# Reading a nanobody interface on UspA, one swap at a time

The target is universal stress protein UspA from Youngiibacter. Every structure and every binding outcome described here was computed, not measured in a laboratory.

Target sequence: MYKKILVATDGSDYSKRAFEVALEMAKRFQSELEILHVIQDYMKGESNVEVRITKEQVEAVSKEIMERTKGEADTGEISITTKTAFGYPASVIIEEANFGFDLVVMGTKGHGPWGGAIMGSVTQRVAGATVCPVLVVK

Starting design, a nanobody numbered sequentially from its first residue: QVQLQESGGGLVQAGGSLRLSCAASGTTYSIIFMGWYRQAPGKERELVAGINRSGRTVYADSVKSRFTISRDNAKNTVYLQMNSLKPEDTAVYYCAALRNSPEAYQYWGQGTQVTVSS

Folding the sequences together gives this model.
């Protein structure tokens, strides 16, 4: 019984397929669905390169990612919310999952040229660390 | 490497109160979530209460209104005030901390026994 489902996305085709599977599950279980996009925060204590991201830029990037993730999918009557957060992706996904989610749905990979069956590092870390069930979509 | 220092467990009569504390140290990354899990004999470990840096909280249904979690971000310390304790609250209570880091590792304390006698 999955009442509340978390879908992590980076806008890749892998995460779009993960969303499509999560949407189908939400239709069958009558679930609420949250789409989470994490903007990786690497400014603190990292390189000499200063990166500025304004609120407007964050909103634009996140809107593009959410549109790409949803694509042309027929969402029906499913309650879908979106959330953008900052930090290391696996850490933020694990944190969010603690707040009442019954399932995390992720793609096997994110952005990259990989065509193989190797699970991406974010997905591996989330699956290994969260107590919430994780469904990995290929 | 995160170190967790727990305190506050013990034996208490039903209806009584205990306050658990857990301090996280040993990292320059922020600790984005801290919480308490418990495991009773023959049962699976369950989340009791948790809190993130912004003060957003979560509670198990069985402890709502009786337990209160709070956090001192400056000290990376979480507190669990446990009131109106019942025998079914008897368990080993584990502190957990999640740091915002590339490894995404959840750190666990060694556990503290809470025993509620009738």
């Amino acid at each position: 019984m999955y009442k509340k489902i978390l879908v992590a996305t980076d806008g890749s085709d892998y995460s779009k397929r993960a969303f499509e599977v999560a949407l189908e599950m939400a239709k069958r279980f009558q679930s609420e669905l949250e789409i989470l996009h994490v903007i990786q925060d690497y400014m603190k204590g990292e390189s000499n390169v200063e990166v500025r991201i304004t609120k407007e830029q964050v909103e634009a990037v996140s809107k593009e990612i959410m549109e790409r993730t949803k694509g042309e999918a027929d969402t029906g009557e499913i309650s879908i919310t979106t959330k953008t957060a900052f930090g290391y992706p696996a850490s933020v996904i694990i944190e969010e999952a603690n707040f009442g989610f019954d399932l995390v749905v992720m793609g096997t990979k994110g952005h990259g040229p990989w065509g193989g069956a190797i699970m991406g590092s974010v997905t591996q870390r989330v699956a290994g660390a969260t107590v919430c069930p994780v469904l990995v979509v290929k | 490497q995160v170190q967790l220092q727990e305190s506050g467990g013990g034996l208490v009569q039903a209806g009584g109160s205990l306050r658990l504390s857990c301090a996280a140290s040993g990292t320059t990354y922020s600790i984005i979530f801290m919480g308490w899990y418990r495991q009773a004999p023959g049962k699976e470990r369950e989340l009791v209460a948790g809190i993130n840096r912004s003060g957003r909280t979560v509670y198990a249904d069985s402890v709502k209104s009786r337990f209160t979690i709070s956090r001192d971000n400056a000290k990376n310390t979480v507190y669990l005030q446990m009131n109106s304790l019942k025998p079914e609250d008897t368990a080993v209570y584990y502190c957990a901390a999640l740091r915002n880091s590339p490894e995404a590792y959840q750190y666990w304390g060694q556990g503290t026994q809470v025993t509620v006698s009738s």

## CDR1 and CDR2 against the Glu95 helix

The first design made one swap in CDR2, Asn52Tyr. It is expected to be a much weaker binder than its parent, the starting nanobody, which therefore stayed the parent. Asn52 had formed a hydrogen bond with the target's Glu95 and packed against its Phe99. With Tyr there, the model found no placement it could trust. Tyr is much bulkier and lacks Asn's amide, which probably suits this spot poorly.

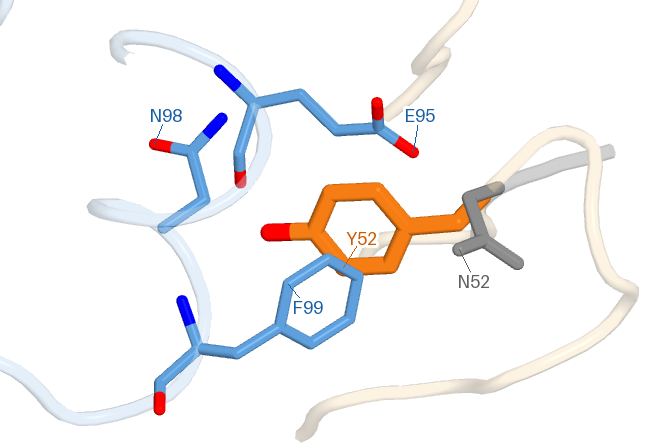
Asn52Tyr, with the old side chain in gray and the new one in orange, laid onto the earlier design's pose beside target residues Glu95, Asn98 and Phe99 in blue. Here and below, any dashes link polar atoms that lie close in one sampled model; a bond that most other predictions lack is treated as absent in the text.

Next came Phe33Gly, in CDR1. This design too is predicted to bind much more weakly, and the parent was kept. Phe33 had rested on the target's Glu95, Asn98 and Phe99. Gly has no side chain to cover them, which likely explains why the predicted complex lost its definition.

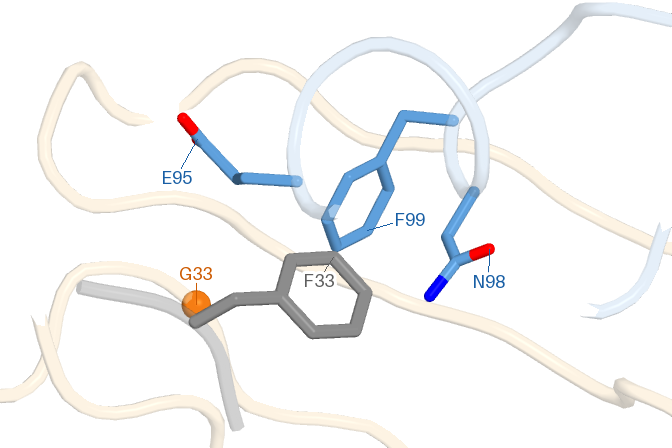
Phe33Gly near the target's Glu95, Asn98 and Phe99.

The third design paired two CDR1 swaps, Ile32Thr + Phe33Ile. Much weaker binding is expected, so neither was carried forward. In the parent, Ile32 touched the target's Ser91 and Glu95, while Phe33 covered Glu95, Asn98 and Phe99. No reliable pose emerged for the pair. Both swaps shrink a hydrophobic side chain, a plausible cause, but the result can't be divided between them.

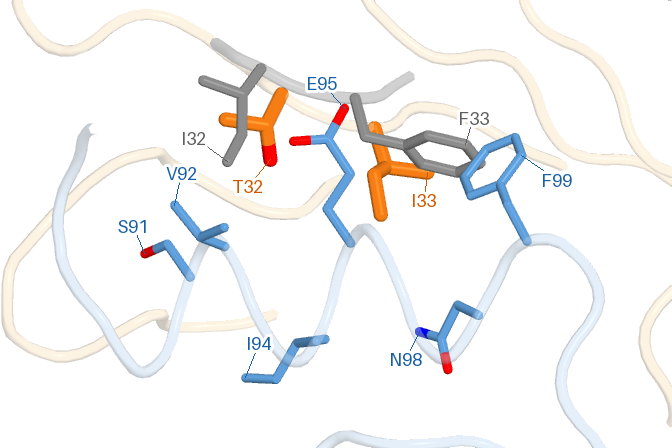
Ile32Thr + Phe33Ile, with target residues Ser91, Val92, Ile94, Glu95, Asn98 and Phe99.

## CDR2 around Glu96 and Phe99

Arg56Met changed a charged CDR2 residue to a neutral one. The result is predicted to be a much weaker binder, and the parent stood. Arg56 had formed a salt bridge with the target's Glu96 and lain against Phe99, despite sitting close to the like-charged Lys83. Met can offer hydrophobic contact but no charge, so losing the partner for Glu96 probably mattered. The model gave no dependable new contacts to check this against.

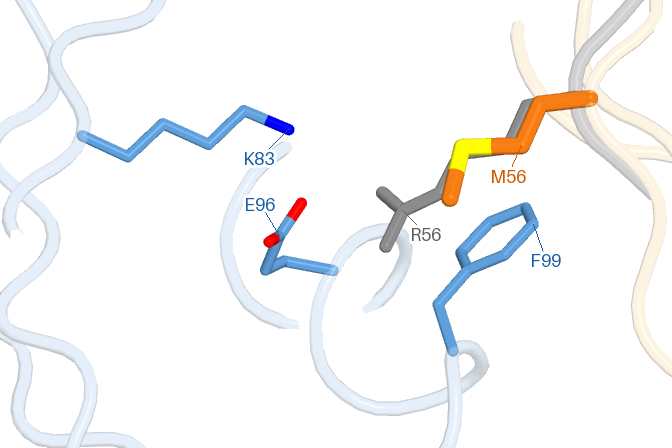
Arg56Met beside the target's Lys83, Glu96 and Phe99.

Two positions along, Val58Lys put a positive charge where there had been a small hydrophobic side chain. The design is expected to bind much more weakly, leaving the parent unchanged. Val58 had packed on the target's Phe99. A charged Lys is probably a poor match for that aromatic neighbor, and the predicted interface no longer held together convincingly.

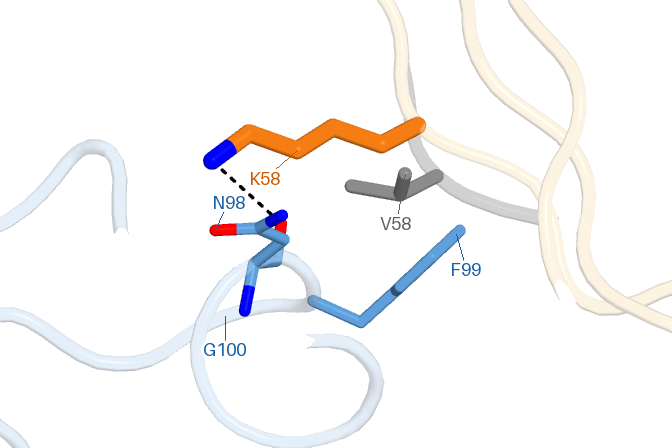
Val58Lys with target residues Asn98, Phe99 and Gly100.

## CDR3 beside Tyr88

Pro102Trp placed a large aromatic residue in CDR3. Predicted binding was about the same, so the parent was retained. Both residues packed on the target's Tyr88, and both made a hydrogen bond to Arg125 through their own backbone, which a side-chain swap need not disturb. Elsewhere, the binder's Leu47 gained contact with Asn98, while its Tyr29 lost contact with Tyr88. Keeping the main contacts may be why so large a change made so little difference.

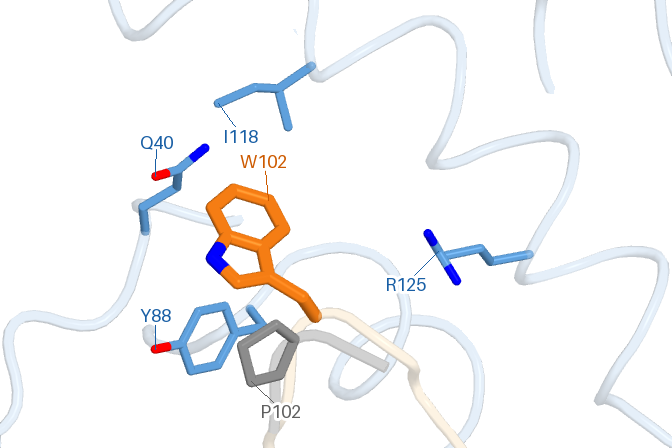
Pro102Trp near the target's Gln40, Tyr88, Ile118 and Arg125.

## Position 58 and the edge of CDR1

Val58Tyr returned to CDR2 with an aromatic residue. This design is expected to be a stronger binder, and it became the new parent. Val58 had touched only Phe99 on the target; Tyr58 packed on both Phe99 and Gly100, and the binder's framework residue Leu47 picked up contact with Asn98. The larger aromatic surface is a likely reason for the gain.

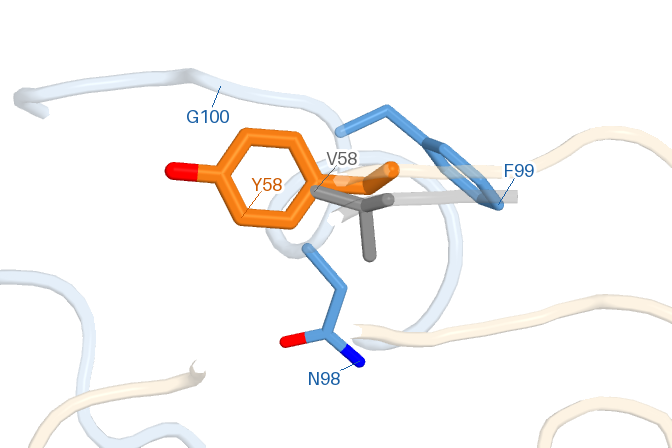
Val58Tyr with the target's Asn98, Phe99 and Gly100.

Ser30Arg, in CDR1, was added to that parent. Binding is again predicted to be stronger, and the swap was carried forward. The contacts don't explain why: neither Ser30 nor Arg30 held a steady contact with the target, and the binder's Tyr29 and Asn100 both stopped packing on Tyr88. Asn100 did keep its side-chain hydrogen bond to Tyr88's backbone.

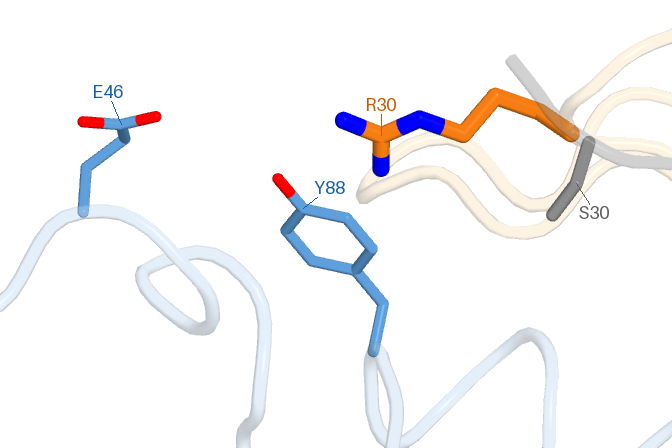
Ser30Arg, drawn with target residues Glu46 and Tyr88.

## Glu95 from two sides

Asn52Asp changed little in size but introduced a negative charge. The design is expected to be a much weaker binder, so Asn52 stayed. In the parent it formed a hydrogen bond with the target's Glu95 and packed on Phe99. Asp would bring its negative charge toward that of Glu95, and repulsion is the likely problem. No trustworthy pose came out of the model.

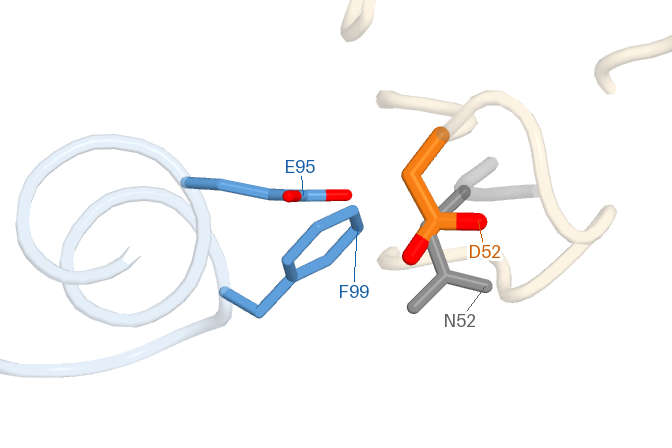
Asn52Asp facing the target's Glu95 and Phe99.

Phe33Gln exchanged the CDR1 aromatic for a polar side chain. It is predicted to be a weaker binder, though not drastically so, and the parent was kept. Gln33 still packed on the target's Glu95 and Asn98 and added hydrogen bonds to Asn98 and to the backbone of Glu95. What it gave up was contact with Phe99. The new hydrogen bonds apparently didn't repay the lost aromatic packing.

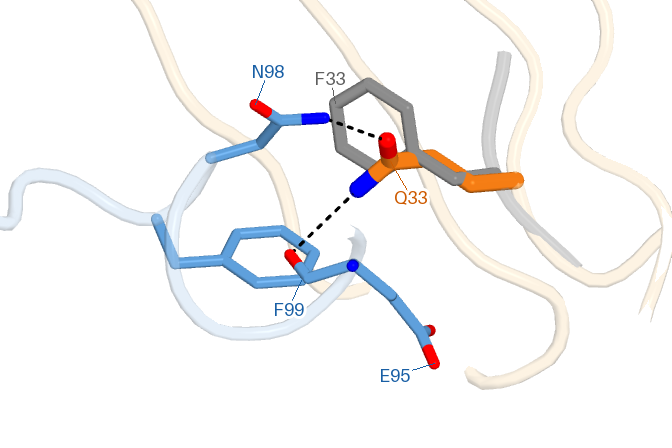
Phe33Gln with target residues Glu95, Asn98 and Phe99.

## CDR2 and CDR3 together

Tyr58Leu + Pro102Met altered both loops at once. Much weaker binding is predicted, and neither swap was kept. Tyr58 had packed on the target's Phe99 and Gly100; Pro102 had packed on Tyr88 and made its backbone hydrogen bond to Arg125. The model lost confidence in the whole arrangement. Leu58 gives up an aromatic ring, a possible cause, but Met102 may share the blame.

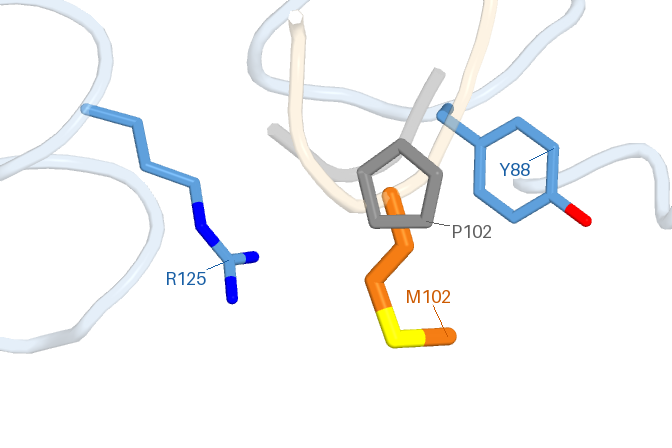
Pro102Met, from the design that also carried Tyr58Leu, near the target's Tyr88 and Arg125.

Asn100Asp, in CDR3, swapped an amide for an acid. Predicted binding was about equal to the parent's, which remained in place. Asp100 kept the side-chain hydrogen bond to the backbone of the target's Tyr88, gained another to Ser91, and packed on Gly87. The binder's Arg30 also formed a salt bridge with Asp41. These extra contacts brought no clear predicted benefit, and nothing in them shows why.

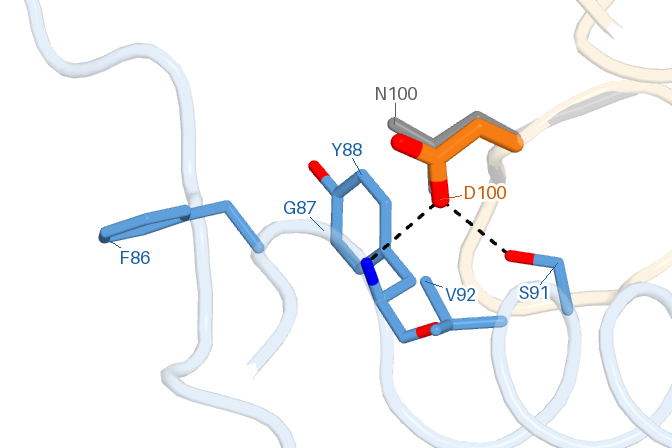
Asn100Asp with the target's Phe86, Gly87, Tyr88, Ser91 and Val92.

Tyr58Arg then tested a long, charged side chain at the CDR2 position. It is expected to be a much weaker binder, so Tyr58 stayed. The contacts alone don't account for this, since Arg58 still packed on the target's Phe99 and Gly100, just as Tyr58 had. A positive charge may simply be unfavorable here, which would also fit the earlier Lys.

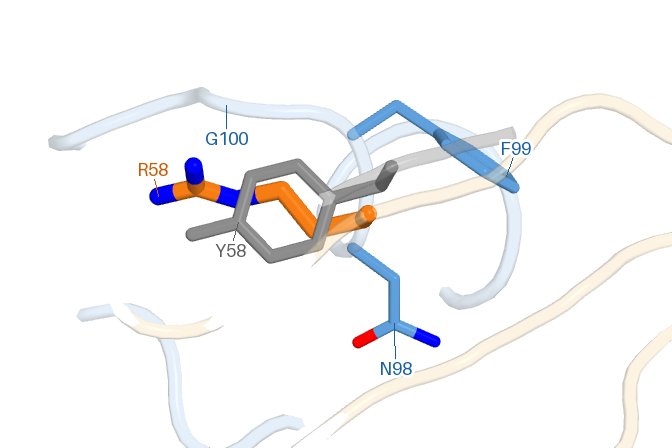
Tyr58Arg beside target residues Asn98, Phe99 and Gly100.

Asn52Tyr + Ala104Trp enlarged one residue in each loop. This design, too, is expected to bind much more weakly, and the parent was unchanged. Asn52 had its hydrogen bond to the target's Glu95 and its packing on Phe99, while Ala104 packed on Ala90 and Ser91. No credible pose was found. Asn52Tyr had already done badly alone, so this says little about Trp104 itself.

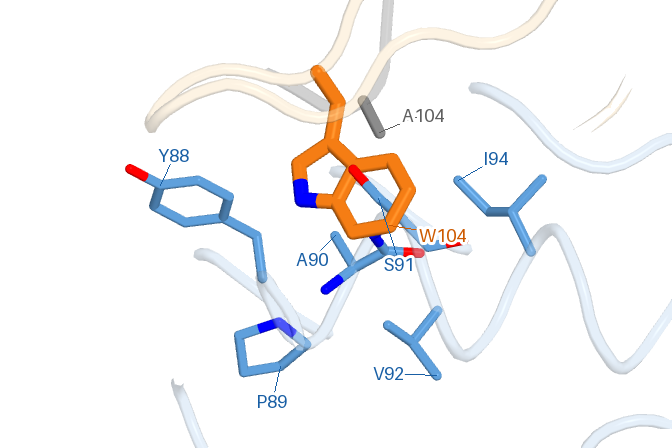
Ala104Trp, from the design that also carried Asn52Tyr, laid onto the earlier design's pose near the target's Tyr88, Pro89, Ala90, Ser91, Val92 and Ile94.

Arg99Glu + Tyr105Asn made two changes in CDR3. The pair is predicted to be a stronger binder and became the new parent. Residue 99 made the same backbone hydrogen bond to the target's Ser91 before and after, and residue 105 had no steady contact in either design. The contacts therefore leave the gain unexplained, and it belongs to the pair, not to either swap.

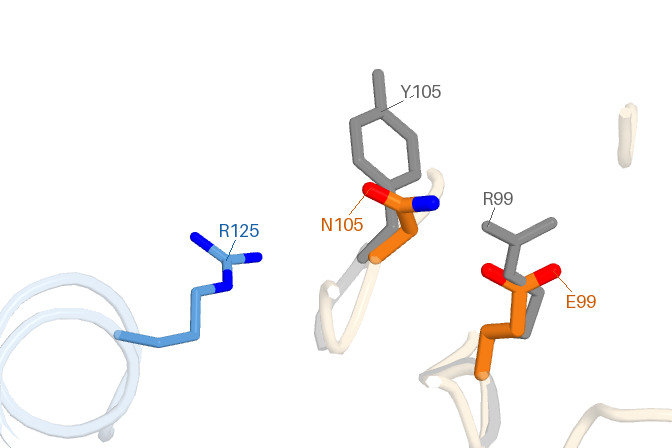
Arg99Glu + Tyr105Asn, drawn with the target's Arg125.

## CDR1 and CDR3 on either side of Ser91

Ile32Asn replaced a hydrophobic CDR1 residue with a polar one. It is expected to be a weaker binder, so Ile32 was kept. Ile32 had packed on the target's Ser91 and Glu95; Asn32 instead formed a hydrogen bond with Glu95. Meanwhile, the binder's Asn100 lost its hydrogen bond to Tyr88's backbone. The new polar contact probably didn't make up for the lost packing.

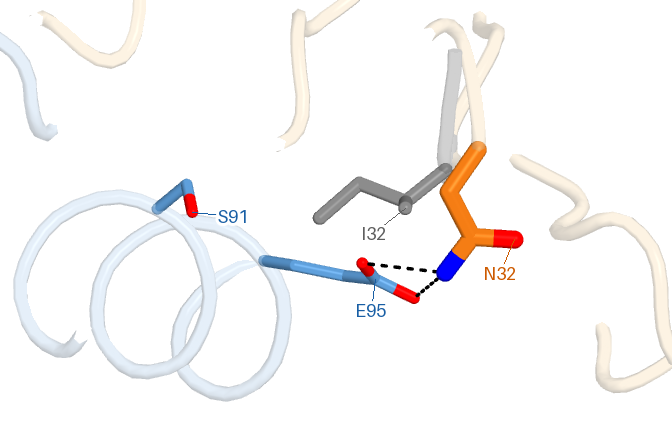
Ile32Asn with target residues Ser91 and Glu95.

Phe33Asn + Asn100Arg changed CDR1 and CDR3 together. Much weaker binding is predicted, and the parent held. Phe33 had covered the target's Glu95, Asn98 and Phe99, and Asn100 had bonded to the backbone of Tyr88. The model could not place this variant reliably. Loss of the aromatic at 33 is a likely contributor, but the effect of Arg100 can't be separated out.

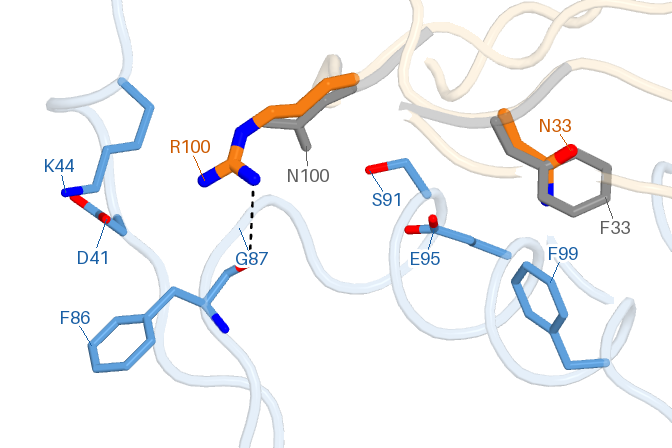
Phe33Asn + Asn100Arg near the target's Asp41, Lys44, Phe86, Gly87, Ser91, Glu95 and Phe99.

Pro102Trp was tried again, now on the improved parent. Predicted binding was once more about the same, and Pro102 stayed. Here Pro102 packed only on the target's Tyr88, whereas Trp102 also packed on Arg125 and made a backbone hydrogen bond to it. Why those additions brought no predicted gain isn't clear from the contacts.

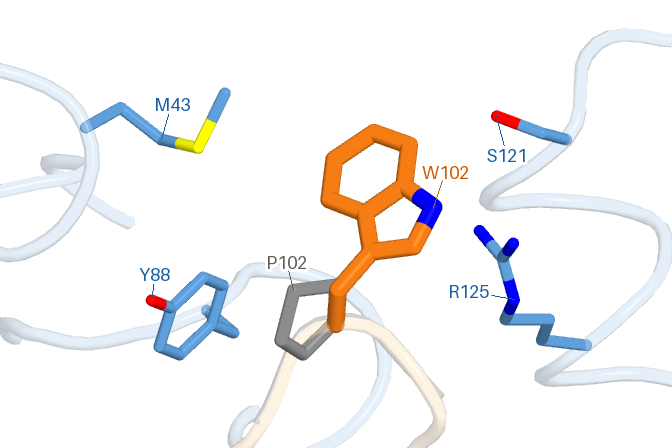
Pro102Trp on the later parent, with the target's Met43, Tyr88, Ser121 and Arg125.

## What this target wants from a binder

The best design carries Ser30Arg + Val58Tyr + Arg99Glu + Tyr105Asn, and is expected to be a much stronger binder than the starting nanobody.

Final design: QVQLQESGGGLVQAGGSLRLSCAASGTTYRIIFMGWYRQAPGKERELVAGINRSGRTYYADSVKSRFTISRDNAKNTVYLQMNSLKPEDTAVYYCAALENSPEANQYWGQGTQVTVSS

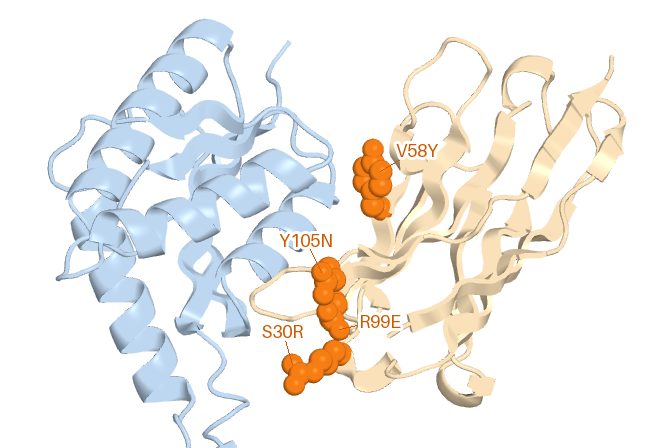
The whole final complex, with the target in pale blue, the binder in pale orange and the side chains that differ from the start as orange spheres.

The predictions favor keeping Phe33 and Ile32 as hydrophobic cover for the target's Glu95 helix and, under Phe33, for Phe99. Polar replacements were predicted to be weaker even where they gained hydrogen bonds. Position 52 favors a neutral, compact polar residue: Asn did better than bulky Tyr or negative Asp. Position 56 favors Arg, which can pair with Glu96.

Position 58 favors an aromatic Tyr against Phe99 and Gly100, and both positively charged residues tried there are best avoided. Leu58 remains uncertain because it was tested only alongside Met102.

CDR3 looks more forgiving in places. Position 102 accepted Pro or Trp, and position 100 accepted Asn or Asp, with little predicted change. Arg100 and Trp104 were never tested alone. Arg30 and the Glu99 + Asn105 pair are worth keeping on predicted strength, though the contacts don't reveal how they help.